A tryptophan with an arginine beside it marks the site on this target, a winged helix-turn-helix domain-containing protein from an unclassified Micromonospora.

Target sequence: MLSFGDVRLDETGRRAWIGNRLSAARLGWREFLVLRVLVQARGLPCTAERIWHAMPAAMRPPRTNQIGVIIHRLRARLGRELIVTGGGGWRVADAERPEPVRLSPPDAT

Starting minibinder, 92 residues: SEELRRLLRRNVRSFIARAYDENGNPKPGGRPPAEEDFLDDLEEAAGAPLTEADADAALRALRAYTADGGASEDELIDRLAAIVREVRRRNQ

All structures and effects on binding described here come from computational prediction, not laboratory measurement.

The binder's second and third helices face the target around that pair, Trp29 and Arg30. Each mutant carries replacements in the binder and is compared with the parent, the best design so far.

## Position 50

Assume isoleucine in place of Leu50. Is binding predicted to drop? No, it stays about level, and the parent is kept. Both isomers rest against target Trp29 from this loop position.

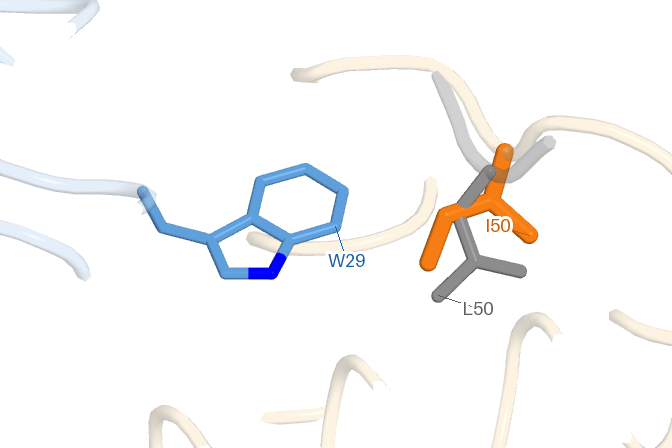
Isoleucine (orange) in place of Leu50 (gray), beside target Trp29 (blue). Throughout, dashed lines are the polar contacts of just the one model drawn; the description keeps to bonds found in a majority of the models.

## Positions 36 and 52

Does lysine in place of Glu36, with asparagine in place of Glu52, loosen the predicted hold? Yes, greatly. The parent's glutamates form salt bridges with target Arg30 and Arg36, respectively. The mutant gives up both negative charges and cannot be placed reliably, though each replacement's share is unknown.

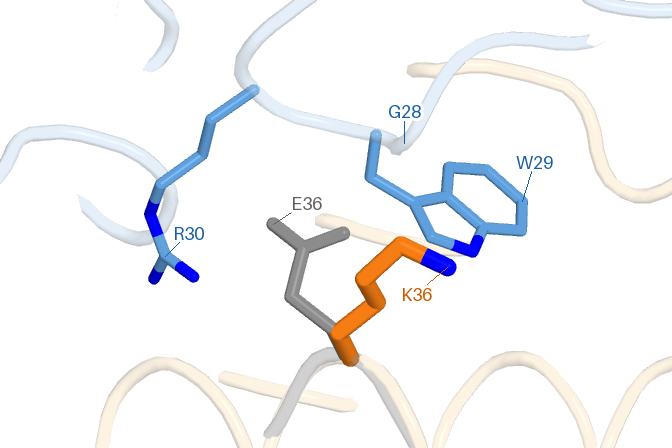
Lysine in place of Glu36, overlaid on the parent's pose near target Trp29 and Arg30.

## Position 55

Is tryptophan in place of Ala55 likely to strengthen binding? No, predicted binding is far weaker, with no dependable complex. The alanine, on the third helix, touches target Trp29, probably leaving little room for a double ring.

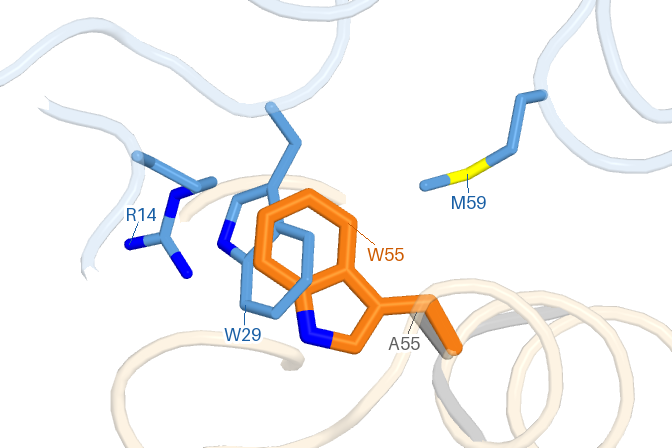
Tryptophan in place of Ala55, overlaid on the parent's pose near target Trp29 and Met59.

## Position 43

Suppose aspartate stands in place of Glu43. Is binding predicted to fall? Yes, steeply. The second-helix glutamate bridges to target Arg14 and Arg26, whereas the mutant's placement is uncertain. Aspartate keeps the charge but is one carbon shorter, suggesting that reach matters.

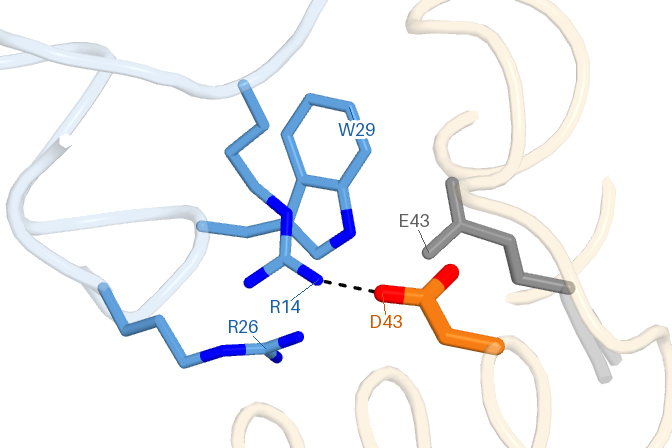
Aspartate in place of Glu43, near target Arg14 and Arg26.

## Position 52

Does valine in place of Glu52 reduce the modelled hold? No, it becomes much firmer, and this mutant becomes the parent. The third-helix glutamate lies against target Leu33 and Pro56 and pairs with Arg36. Valine keeps only the Leu33 contact, but a nonpolar side chain may suit this greasy patch better than a charge that must shed water.

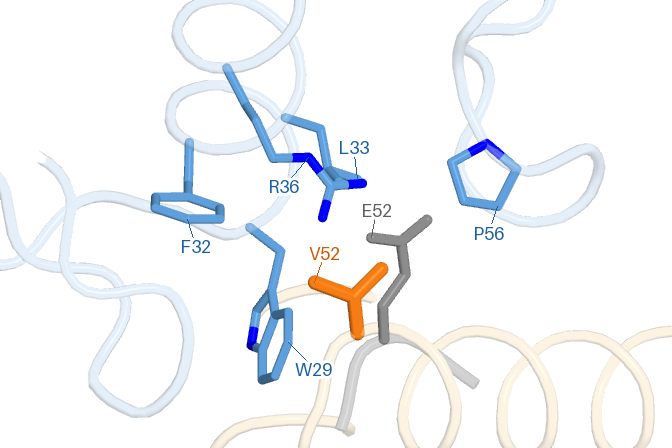
Valine in place of Glu52, near target Leu33, Arg36 and Pro56.

## Position 35

Is alanine in place of Glu35 likely to help? No, predicted binding weakens sharply. A methyl group cannot maintain this salt bridge from the second helix to target Arg30, which may be why no convincing complex emerges.

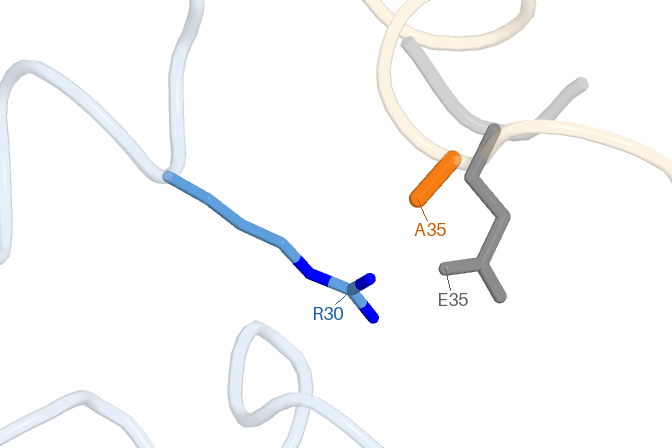
Alanine in place of Glu35, beside target Arg30.

## Positions 32 and 59

Assume histidine in place of Pro32 and asparagine in place of Leu59. Is binding predicted to drop? Yes, a long way. On the second helix, proline's backbone hydrogen-bonds to target Arg30; histidine also bonds to that arginine and leans on it and target Pro62. On the third, leucine covers target Ala58 and Met59; asparagine touches Ala58 and bonds to its backbone but leaves Met59. Lost nonpolar packing could be responsible, but the two effects cannot be separated.

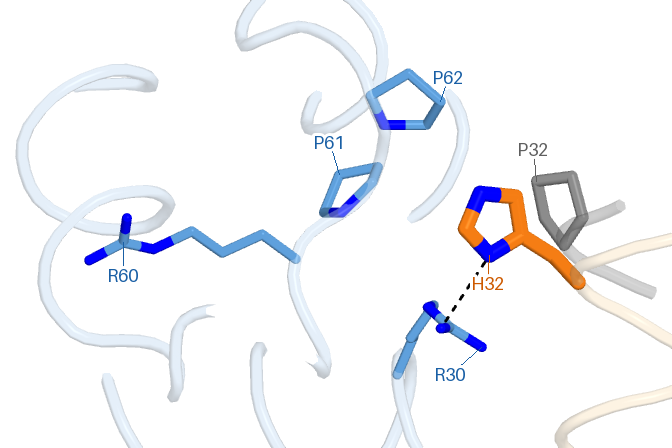
Histidine in place of Pro32, near target Arg30 and Pro62.

## Position 55

Does phenylalanine in place of Ala55 loosen the predicted grip? Yes, severely, leaving the binder's position unresolved. The parent's alanine nestles against target Trp29 and Met59. As with tryptophan, the ring is probably too bulky.

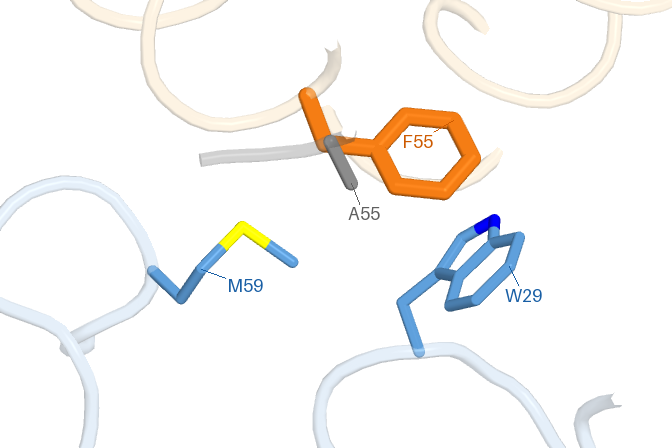
Phenylalanine in place of Ala55, near target Trp29 and Met59.

## Position 39

Is glutamate in place of Leu39 likely to strengthen binding? No, computed binding is far worse, with no trustworthy arrangement. Although the site is rich in arginine, this second-helix leucine meets target Trp29 and Met59, where burying a charge is probably costly.

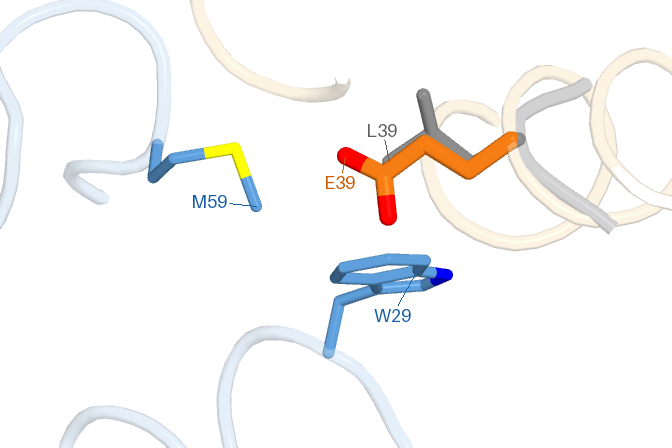
Glutamate in place of Leu39, overlaid on the parent's pose near target Trp29 and Met59.

## Position 59

Imagine tryptophan in place of Leu59. Is binding predicted to fall? Yes, markedly. The ring keeps leucine's contacts with target Ala58 and Met59 and adds Arg30. However, binder Glu35 loses its bridge to that arginine, and binder Glu36 loses its packing and hydrogen bond with target Trp29. The extra bulk seems to disturb its neighbours.

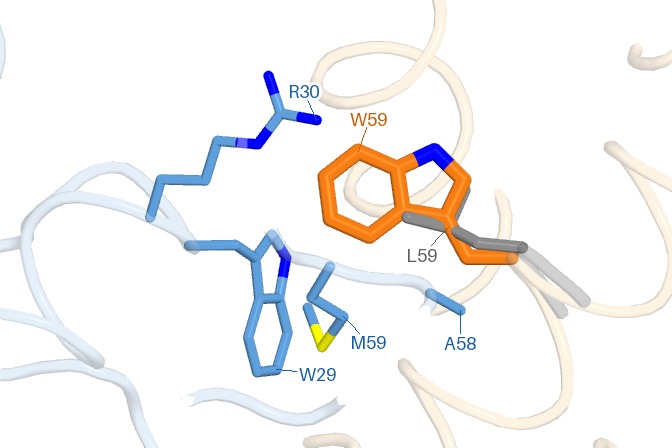
Tryptophan in place of Leu59, near target Arg30, Ala58 and Met59.

## Position 32

Does leucine in place of Pro32 reduce the predicted hold? No, it becomes firmer, and the replacement is carried forward. The backbone hydrogen bond to target Arg30 gives way to contact with target Pro61 and Pro62, whose nonpolar rings plausibly suit leucine.

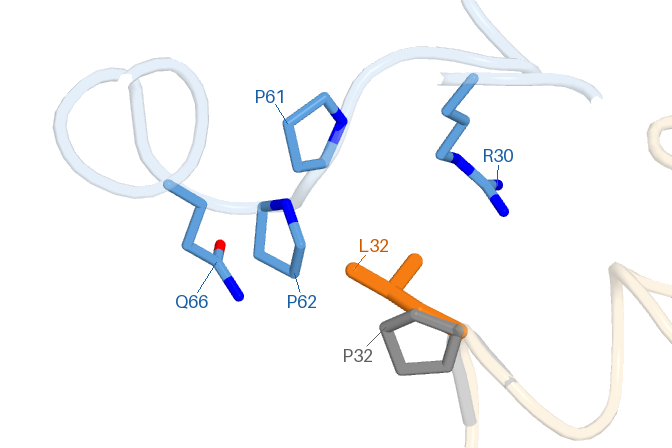
Leucine in place of Pro32, near target Arg30, Pro61 and Pro62.

## Positions 35 and 43

Is leucine in place of Glu35, with glutamine in place of Glu43, likely to help? No, modelled binding is much weaker and the docking uncertain. Neutral side chains cannot reproduce the salt bridges from position 35 to target Arg30 and from position 43 to target Arg14 and Arg26. Either loss could matter.

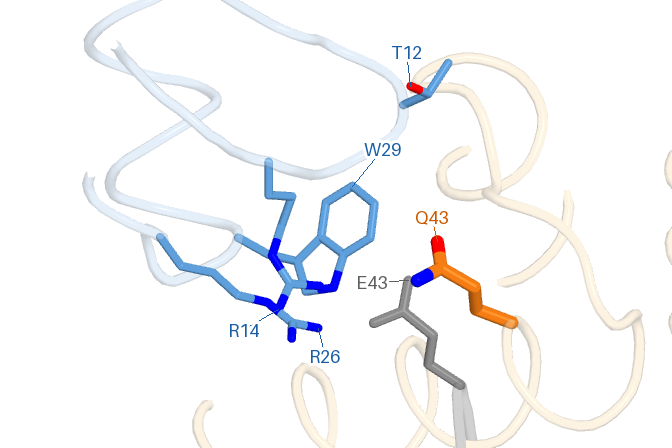
Glutamine in place of Glu43, near target Arg14 and Arg26.

## Position 36

Assume lysine in place of Glu36, this time alone. Is binding predicted to drop? Yes, heavily, and no reliable complex remains. The second-helix glutamate hydrogen-bonds to the backbone of target Trp29 and Arg30 and pairs with the arginine's charge. Lysine cannot accept such bonds and probably repels the arginine.

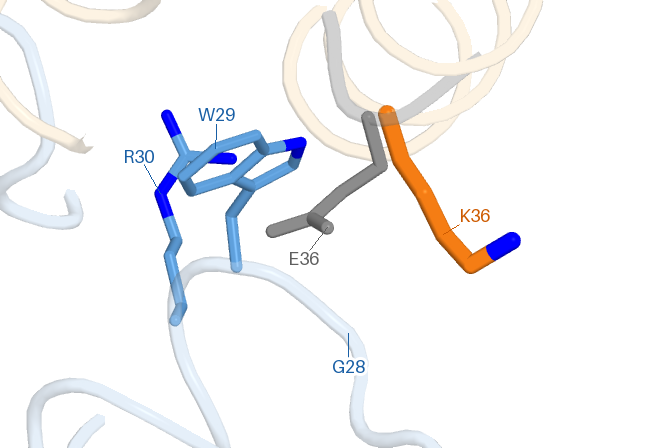
Lysine in place of Glu36, near target Gly28, Trp29 and Arg30.

## Positions 33 and 63

Does aspartate in place of Pro33, with glutamine in place of Arg63, loosen the computed hold? No, it tightens, and both replacements join the parent. On the second helix, proline has no consistent partner, while aspartate bridges to target Arg73. On the third, glutamine keeps arginine's packing and hydrogen bond with target Ala58 but removes a positive charge near target Arg30. Either replacement could explain the gain. Meanwhile, binder Leu32 gains a backbone bond to target Arg30, and binder Asp40 loses its hydrogen bond to target Trp29.

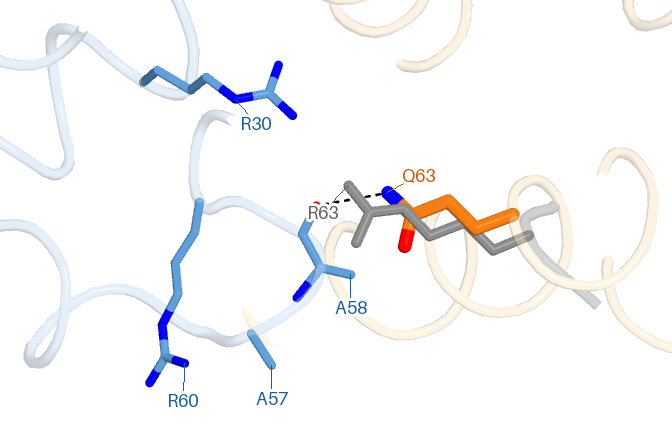
Glutamine in place of Arg63, near target Arg30 and Ala58.

## Position 39

Is tyrosine in place of Leu39 likely to strengthen binding? No, the prediction is far poorer, with no clear seat for the binder. Leucine fits against target Trp29, in a space that may tolerate neither tyrosine's size nor its polar hydroxyl.

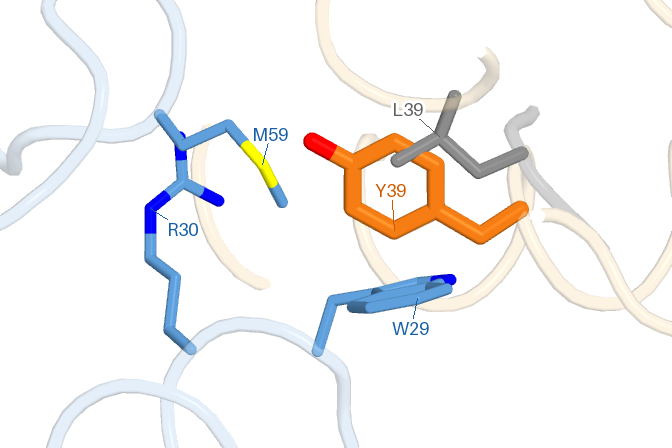
Tyrosine in place of Leu39, near target Trp29, Arg30 and Met59.

## Position 35

Suppose the only change is leucine in place of Glu35. Is binding predicted to fall? Yes, drastically, and the placement becomes doubtful. Like alanine, the larger leucine cannot bridge to target Arg30, so charge appears to be what is missing.

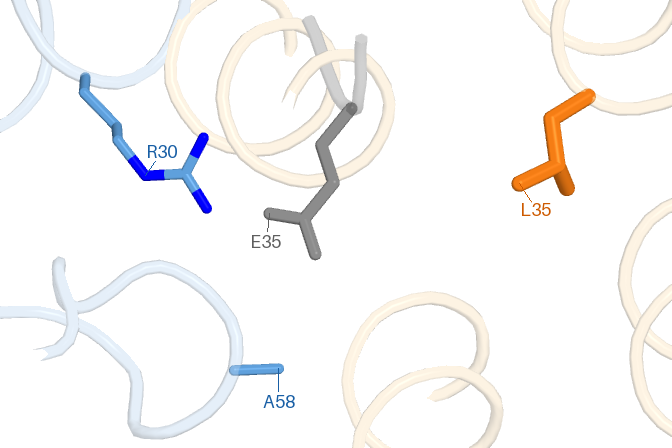
Leucine in place of Glu35, overlaid on the parent's pose near target Arg30 and Ala58.

## Position 36

Does histidine in place of Glu36 reduce the predicted hold? Yes, though less than lysine does. Histidine still touches target Gly28 and Trp29 and hydrogen-bonds to Arg30, but lacks the salt bridge and the bond to Trp29's backbone. Binder Leu32 also loses its bond to target Arg30, and binder Ala55 its contact with target Met59. A mostly neutral ring seems only a partial substitute for the carboxylate.

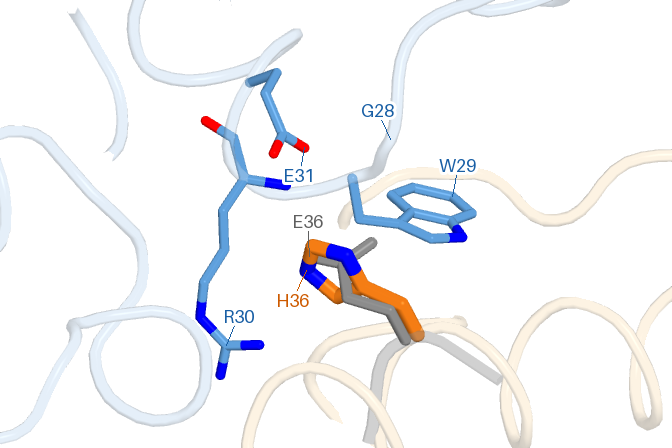
Histidine in place of Glu36, near target Gly28, Trp29 and Arg30.

## Positions 32 and 52

Is aspartate in place of Leu32, with glutamate in place of Val52, likely to help? No, predicted binding is far weaker, despite new salt bridges to target Arg30 and Arg36, respectively. Aspartate abandons target Pro61 and Pro62, while glutamate brings charge against target Trp29, Leu33 and Pro56. Binder Leu50 also parts from target Trp29, and binder Ala55 from target Met59. Nonpolar packing appears worth more than these bridges, though neither replacement is isolated here.

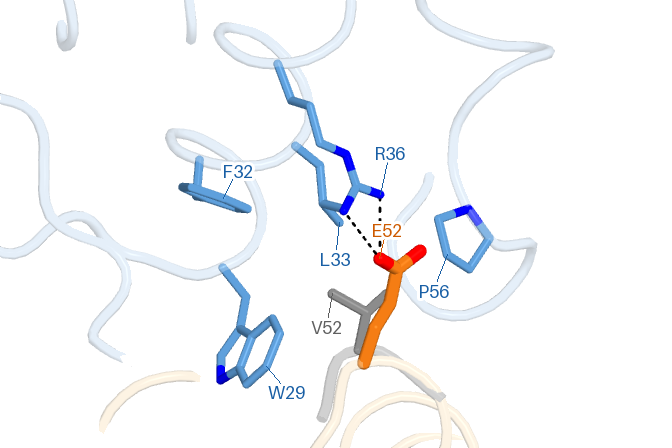
Glutamate in place of Val52, near target Leu33, Arg36 and Pro56.

## What the predictions favor

The best design overall: SEELRRLLRRNVRSFIARAYDENGNPKPGGRLDAEEDFLDDLEEAAGAPLTVADADAALRALQAYTADGGASEDELIDRLAAIVREVRRRNQ

It carries leucine in place of Pro32, aspartate in place of Pro33, valine in place of Glu52 and glutamine in place of Arg63. Its interface is confidently modelled, and its predicted binding is far better than the starting design's.

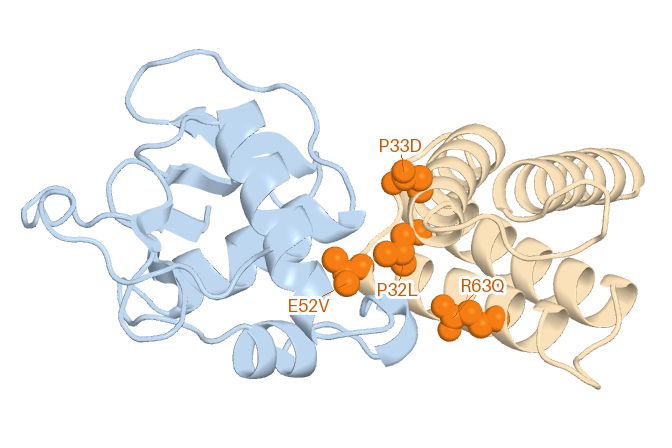
The final complex, with the target pale blue, the binder pale orange and the replaced side chains as orange spheres.

The predictions favor acidic binder residues facing the target's arginines: Glu35 and Glu36 at Arg30, and the full length of Glu43 at Arg14 and Arg26. An acid at binder position 33 and a neutral polar residue at 63 are favored as a pair.

Around target Trp29 and Met59, they favor closely fitted nonpolar binder side chains: leucine at 39 and 59, a small alanine at 55, and leucine or isoleucine at 50. Binder Leu32 and Val52 extend this packing to the target's prolines and Leu33.

Avoid bulky rings at binder positions 39, 55 and 59, negative charge at 39, positive charge near target Arg30, and trading nonpolar packing for an extra salt bridge.